A binder at this site had to cover nonpolar side chains while accommodating the backbone polar groups and acidic residues around them. The target was a NUDIX hydrolase from Halobacillus. All structures and binding outcomes here were predictions, with no measurements behind them.

Target sequence: MKKWQVHEKETYIDTPFVKVSRESCVLPNGATINDYIVNQYPDWVNAVVINKDYEMVLVHQYRHGAREFFSEIPAGKREQGETDIEGVIREVREETGYTSPYPPVLLGEYFVNPAVQTNRVKTYLMLEAEQTMQQKLDKTEDIHIEHVPFHEFFRKCQRGQLQTQLLSMNGYLLARSYLDDIGYFENGEIEI

Starting nanobody, numbered sequentially along the chain: QVQLVESGGGLVQAGGSLRLSCAASGSLRGILFMGWYRQAPGKERELVAAIYLGVRSTYYADSVKGRFTISRDNAKNTVYLQMNSLKPEDTAVYYCAAINPRRGLDYWGQGTQVTVSS

Here is the predicted structure of the unmutated complex.
Amino acid sequence: MKKWQVHEKETYIDTPFVKVSRESCVLPNGATINDYIVNQYPDWVNAVVINKDYEMVLVHQYRHGAREFFSEIPAGKREQGETDIEGVIREVREETGYTSPYPPVLLGEYFVNPAVQTNRVKTYLMLEAEQTMQQKLDKTEDIHIEHVPFHEFFRKCQRGQLQTQLLSMNGYLLARSYLDDIGYFENGEIEI
Amino acid sequence: QVQLVESGGGLVQAGGSLRLSCAASGSLRGILFMGWYRQAPGKERELVAAIYLGVRSTYYADSVKGRFTISRDNAKNTVYLQMNSLKPEDTAVYYCAAINPRRGLDYWGQGTQVTVSS
């Protein structure tokens, strides 16, 4: 199999937020697609933030695209001149006021939705987090902090007690898989 | 139980290089990261570099980025710190550590002296 060849590209929307283009493509078998829409986004970062009581720190906010409210892990894009780690630390601090005494752990990097958009997300884990300052929200942000026990997040979502989205569930499952794999929560045998 | 034995410290001129080794014995199950802390006289220990277990993630303090490289040989259960372009301010006792913050069970080596002369 081979990549398609782009014959023509026209930009419909170009804002600091997103660039939307139409592409005309020729497939390897000679077939054509005349109106393939491609959305260019900057790469994103997000973090599973776990506090000293082993609760996830979530942000609850309205998402206009779905016209509903969601409980999500903190997320954003890096600012100019930032590394991805600097960006995720800043986003968590601004959205929740939380900081961690340990550096974030990169759990993975994935394309968000490669059928229609260009960007990836880097997902981090931040452990032993504490709220050390107040939220610093933009004028258009209305974000409420929520806490849920880490081991209950998945079940609560299944029961409809929390409404979340794919990137947050991915983050949770990555963190759970990683922490289980290394035995992070396993009891020692010292006092048993 | 985890036991950690450091080696490779010494005296070196500024601009030189050293390689520290930390051999671990016992199970690293439950350990979030292994890393190197350093403590200069009259100062608190600071995390210099860390390698996270189970992922391809590392950490470096800003003061050593681009000069120090942490690595791990899983077959030998050994963590290395390659220190290049050393400066007098890198002078400290370097401690290997294996950290599980959840359990409060931190394992430490005895430390190895690194001295960088002008």

In the starting model, the binder's CDR1 met the target around Tyr178 and Ile182, CDR2 lay along target Pro103 to Leu106, and CDR3 reached target Tyr54, Tyr102, Tyr184 and Phe185. This nanobody served as the first working design.

Modeling suggested that, upon mutation of Val55 to Thr in CDR2, the binder retained about the same affinity. Both side chains rested against target Tyr178, so their shared branched shape probably sufficed for that contact. Val55 stayed.

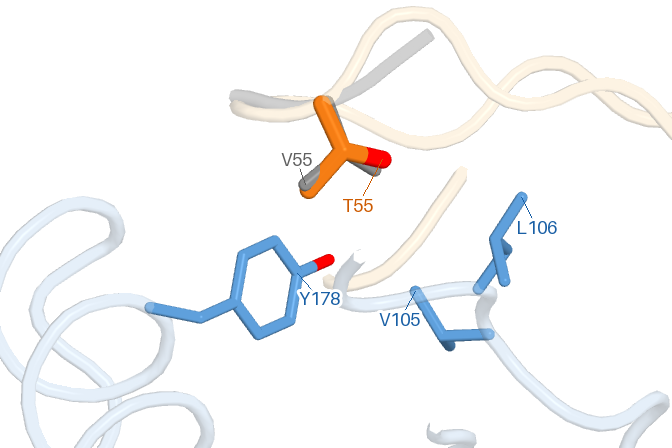
Val55 to Thr, with the old side chain in gray, the new in orange, and target Val105, Leu106 and Tyr178 in blue. The close-ups each come from a single predicted structure, whose polar contacts are dashed; only those that persist from model to model count as bonds in the text.

If Gly54 in CDR2 was mutated to Pro, the binder was predicted to bind less strongly. Glycine had only grazed target Tyr178 and Ile182. Proline leaned on Tyr178, but binder Arg29 lost its contacts with target Asp180, Ile182 and Gly183. The rigid ring may have shifted how the binder sat, and it was not kept.

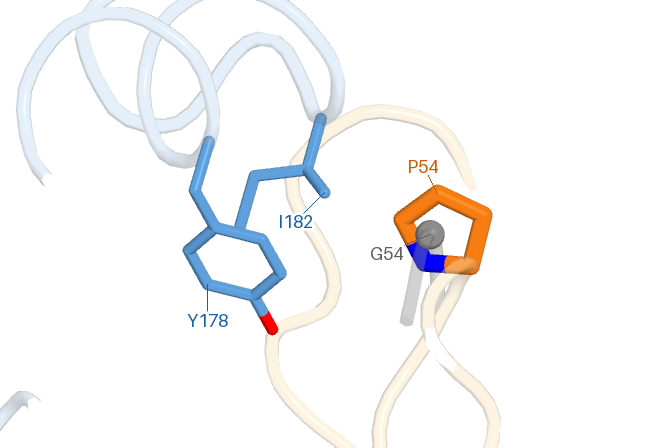
Gly54 to Pro, beside target Tyr178 and Ile182.

In silico, the affinity of the Leu105 to Pro design was on par with the working design. Neither residue at this CDR3 position held a steady target contact. Binder Arg102 and Arg103 gained salt bridges to target Glu189, perhaps offsetting the loss of Arg29's packing and of Arg102's backbone hydrogen bond to target Tyr184. Leu105 remained.

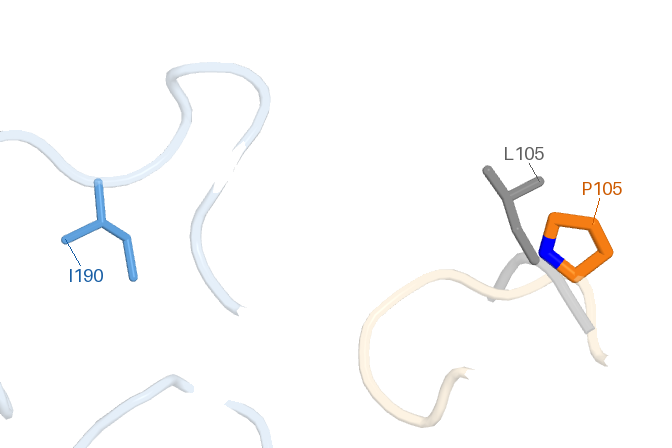
Leu105 to Pro, with target Ile190.

With Gly30 to Val in CDR1 and Leu53 to Phe in CDR2 introduced, predicted affinity fell sharply. The original residues had hydrogen-bonded through their backbones to target Ile182 and Tyr178, respectively. No reliable bound structure emerged to show which mutation did the harm, and both were dropped.

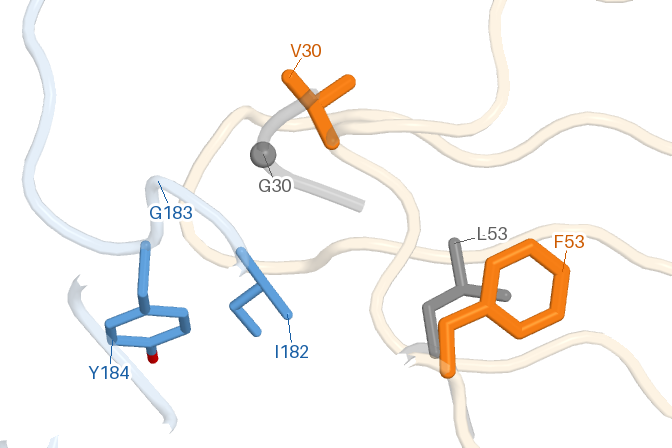
Gly30 to Val and Leu53 to Phe, with target Ile182, Gly183 and Tyr184.

Modeling suggested that mutating Arg29 to Asn in CDR1 and Asn100 to Gln in CDR3 left affinity about unchanged. Arginine's salt bridge to target Glu186 and hydrogen bonds to the Asp180 and Asp181 backbone disappeared, as did position 100's faint touch on target Tyr184. A new contact between binder Leu32 and target Tyr102 may have compensated. Neither mutation was retained.

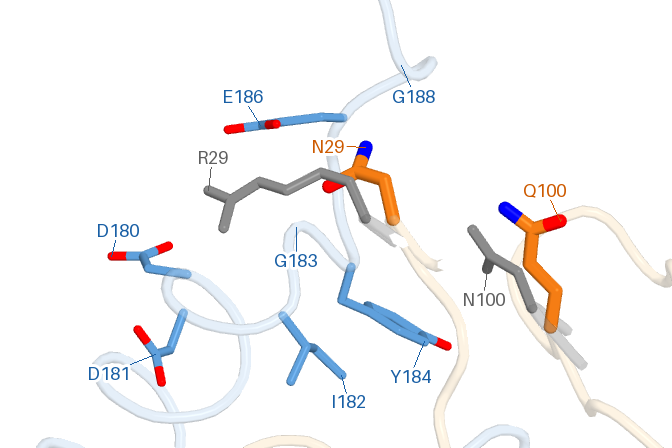
Arg29 to Asn and Asn100 to Gln, with target Asp180 through Tyr184 and Glu186.

If Gly54 became Ala, the binder was expected to bind far less strongly. The complex could not be modeled with confidence. Since proline had also fared badly, this spot beside target Tyr178 and Ile182 probably needed glycine's small size or backbone freedom. Glycine stayed.

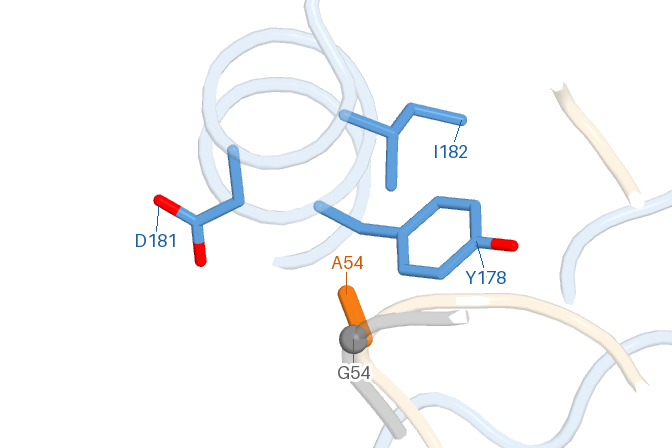
Gly54 to Ala, near target Tyr178, Asp181 and Ile182.

In silico, the affinity of the design combining Tyr52 to Leu and Val55 to Trp in CDR2 declined steeply. Tyrosine had touched target Val105 and hydrogen-bonded to the Pro103 backbone, while valine had met target Tyr178. The new contacts were uncertain, so the lost ring, the added bulk or both could have been responsible. The pair was discarded.

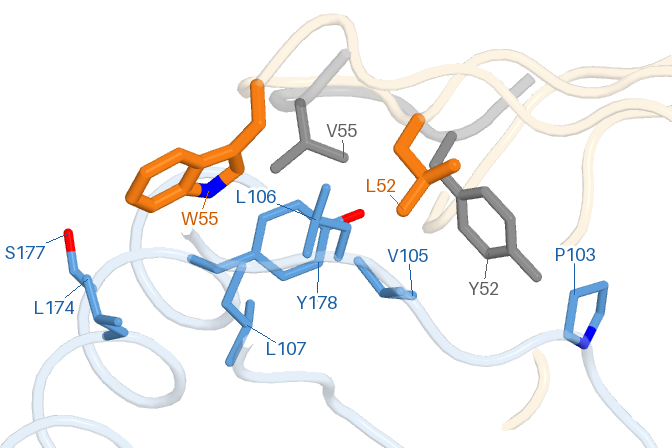
Tyr52 to Leu and Val55 to Trp, with target residues including Pro103, Val105, Leu107 and Tyr178.

With Leu32 to His in CDR1 and Leu53 to Asn in CDR2 introduced, computed affinity rose. Histidine kept leucine's packing against target Leu127 and Tyr178, added Val105, and hydrogen-bonded to Tyr178 through both side chain and backbone. Leu53 had offered a backbone hydrogen bond to that tyrosine, whereas Asn53 settled against target Ile182. A ring able to both pack and hydrogen-bond plausibly suited this patch, although neither mutation was tested alone. This became the working design.

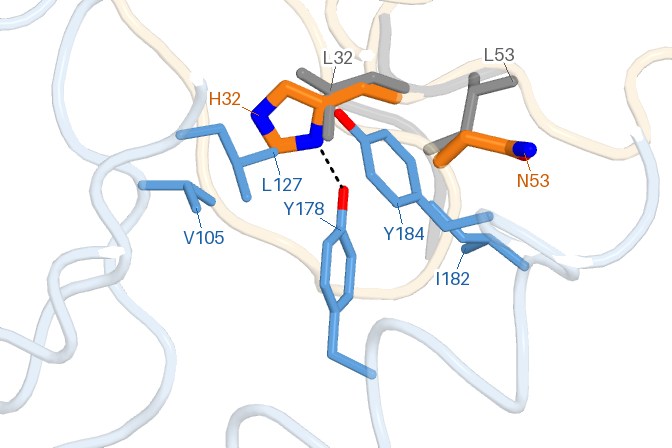
Leu32 to His and Leu53 to Asn, with target Val105, Leu127, Tyr178, Ile182 and Tyr184.

Modeling suggested that, upon mutation of Tyr52 to Phe, Tyr59 to Arg and Arg102 to Lys, the binder lost much of its affinity. The two CDR2 tyrosines had covered target Val105 and Pro103, and the arginine had packed and hydrogen-bonded with target Tyr54, Tyr184 and Phe185. Without a trustworthy structure, the loss could not be traced to either region. The set was rejected.

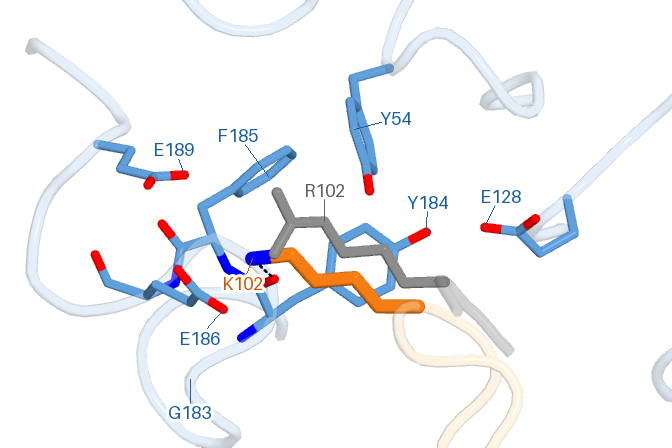
Arg102 to Lys, with target residues including Tyr54, Tyr184 and Phe185.

If Tyr52 alone was mutated to Phe, the binder was predicted to bind more strongly. In the working design, tyrosine touched target Val105 but no longer made its hydrogen bond. Phenylalanine lay against both Val105 and Pro103, so shedding an idle hydroxyl probably suited this nonpolar surface. Phe52 was carried forward, and suspicion for the preceding loss moved to the other two mutations.

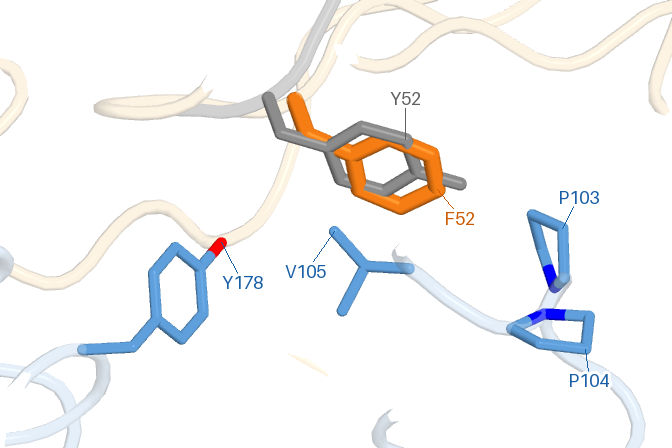
Tyr52 to Phe, with target Pro103, Pro104, Val105 and Tyr178.

In silico, affinity of the design with Leu28 to Asn, Gly30 to Asp and Leu105 to Gln declined greatly. Glycine had bonded backbone to backbone with target Ile182, whereas aspartate put a negative charge near target Glu186, making repulsion a likely contributor. Position 28 had no stable contact either way, and position 105 lost one with target Asn187. None was kept.

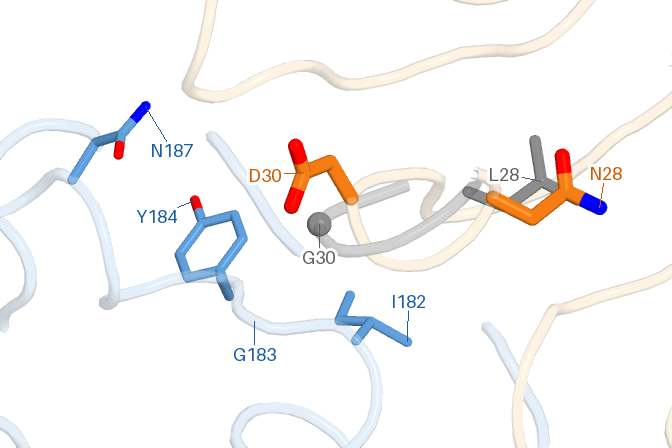
Gly30 to Asp and Leu28 to Asn, with target Ile182, Gly183, Tyr184 and Asn187.

With Arg29 to Gly and Arg103 to Lys introduced, modeled affinity fell. Glycine merely brushed target Ile182, giving up arginine's hydrogen bonds and salt bridge, while position 103 stayed unengaged. Asparagine had earlier surrendered the same bonds without a net penalty, so glycine's flexibility or the different accompanying mutations may have mattered. Both arginines remained.

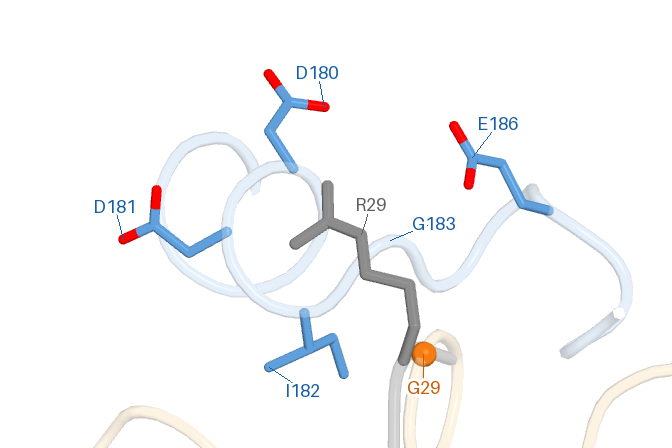
Arg29 to Gly, with target Asp180 through Gly183 and Glu186.

Modeling suggested that mutating Arg29 to His, Phe52 to Leu and Pro101 to Thr cost a great deal of affinity. All three original residues had made contacts, the CDR3 proline with target Tyr102 and Tyr184, but their replacements could not be placed reliably. Both designs carrying Leu52 had now fared badly, hinting at a need for an aromatic ring without isolating it. The working design stood.

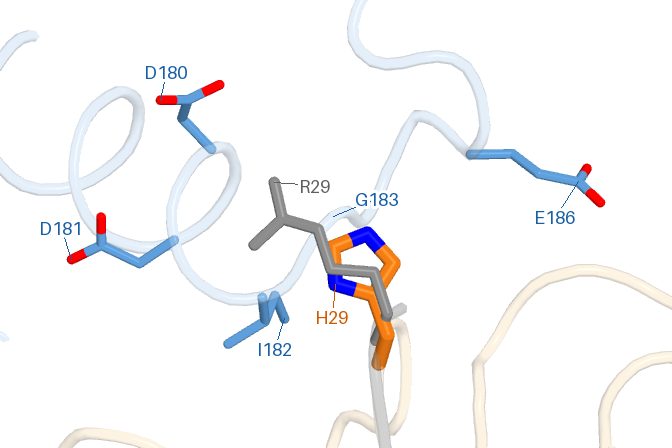
Arg29 to His, with target Asp180 through Gly183 and Glu186.

If Tyr59 and Leu105 were each mutated to Arg, the binder was expected to bind much less strongly. Position 59 left target Pro103 for Ile85, and position 105 let go of target Asn187. Aromatic rings stack well on proline, so losing that pairing may have hurt both designs containing Arg59. Neither mutation was adopted.

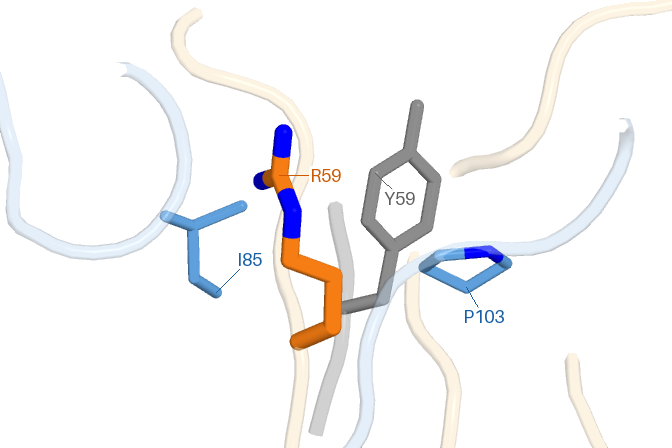
Tyr59 to Arg, with target Ile85 and Pro103.

In silico, the Asn100 to Val design's affinity declined. By this stage the asparagine packed against target Tyr184 and hydrogen-bonded to its backbone. Valine did neither, and binder Arg102 also lost its backbone bond to Tyr184. Glutamine may have been tolerated earlier because Asn100 was then scarcely engaged. Asn100 stayed.

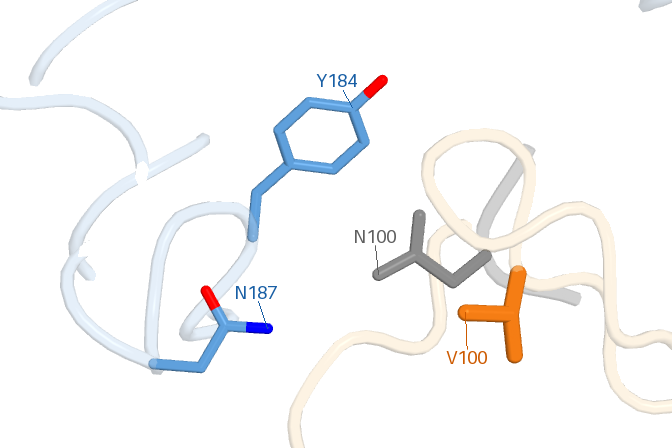
Asn100 to Val, with target Tyr184 and Asn187.

With Leu28 to Phe, Phe33 to Tyr and Val55 to Ile introduced, predicted affinity rose. In CDR1, position 28 still made no lasting contact, and Tyr33 covered target Tyr102 and Pro103 as phenylalanine had. Isoleucine kept valine's contact with target Tyr178 and also reached Leu107, though binder Asn53 lost a backbone hydrogen bond to Tyr178. The extra nonpolar contact was a plausible but unisolated cause. All three were kept.

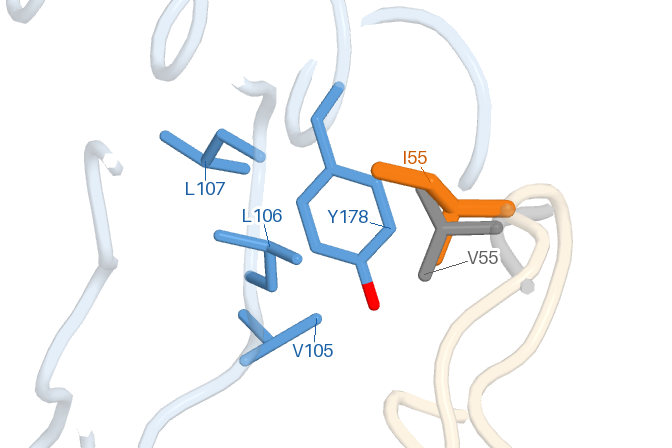
Val55 to Ile, with target Val105, Leu106, Leu107 and Tyr178.

That design was the best overall and was predicted to bind far better than the start. It carried Leu28 to Phe, Leu32 to His, Phe33 to Tyr, Tyr52 to Phe, Leu53 to Asn and Val55 to Ile.

Final sequence: QVQLVESGGGLVQAGGSLRLSCAASGSFRGIHYMGWYRQAPGKERELVAAIFNGIRSTYYADSVKGRFTISRDNAKNTVYLQMNSLKPEDTAVYYCAAINPRRGLDYWGQGTQVTVSS

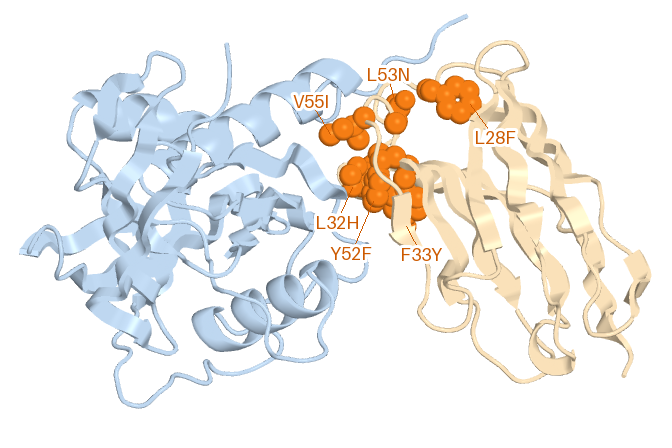
The final complex, with the target in pale blue, the binder in pale orange and the mutated side chains as orange spheres.

The predictions favored aromatic rings at binder positions 33, 52 and 59 over target Tyr102, Pro103 and Val105, with Phe preferred to Tyr at 52. Around target Tyr178, they favored a hydrogen-bonding His32 together with Asn53, and a branched residue such as Ile at 55. Along target Asp181 to Glu186, the favored binder kept Arg29, Gly30, Asn100 and Arg102, which supplied hydrogen bonds to the target's backbone in at least some models.

The clearest things to avoid were replacing binder Gly54 and putting a nonpolar valine at 100. Evidence from combined mutations also argued, less firmly, against an acidic or branched residue at 30, Leu at 52, Trp at 55 and Arg at 59.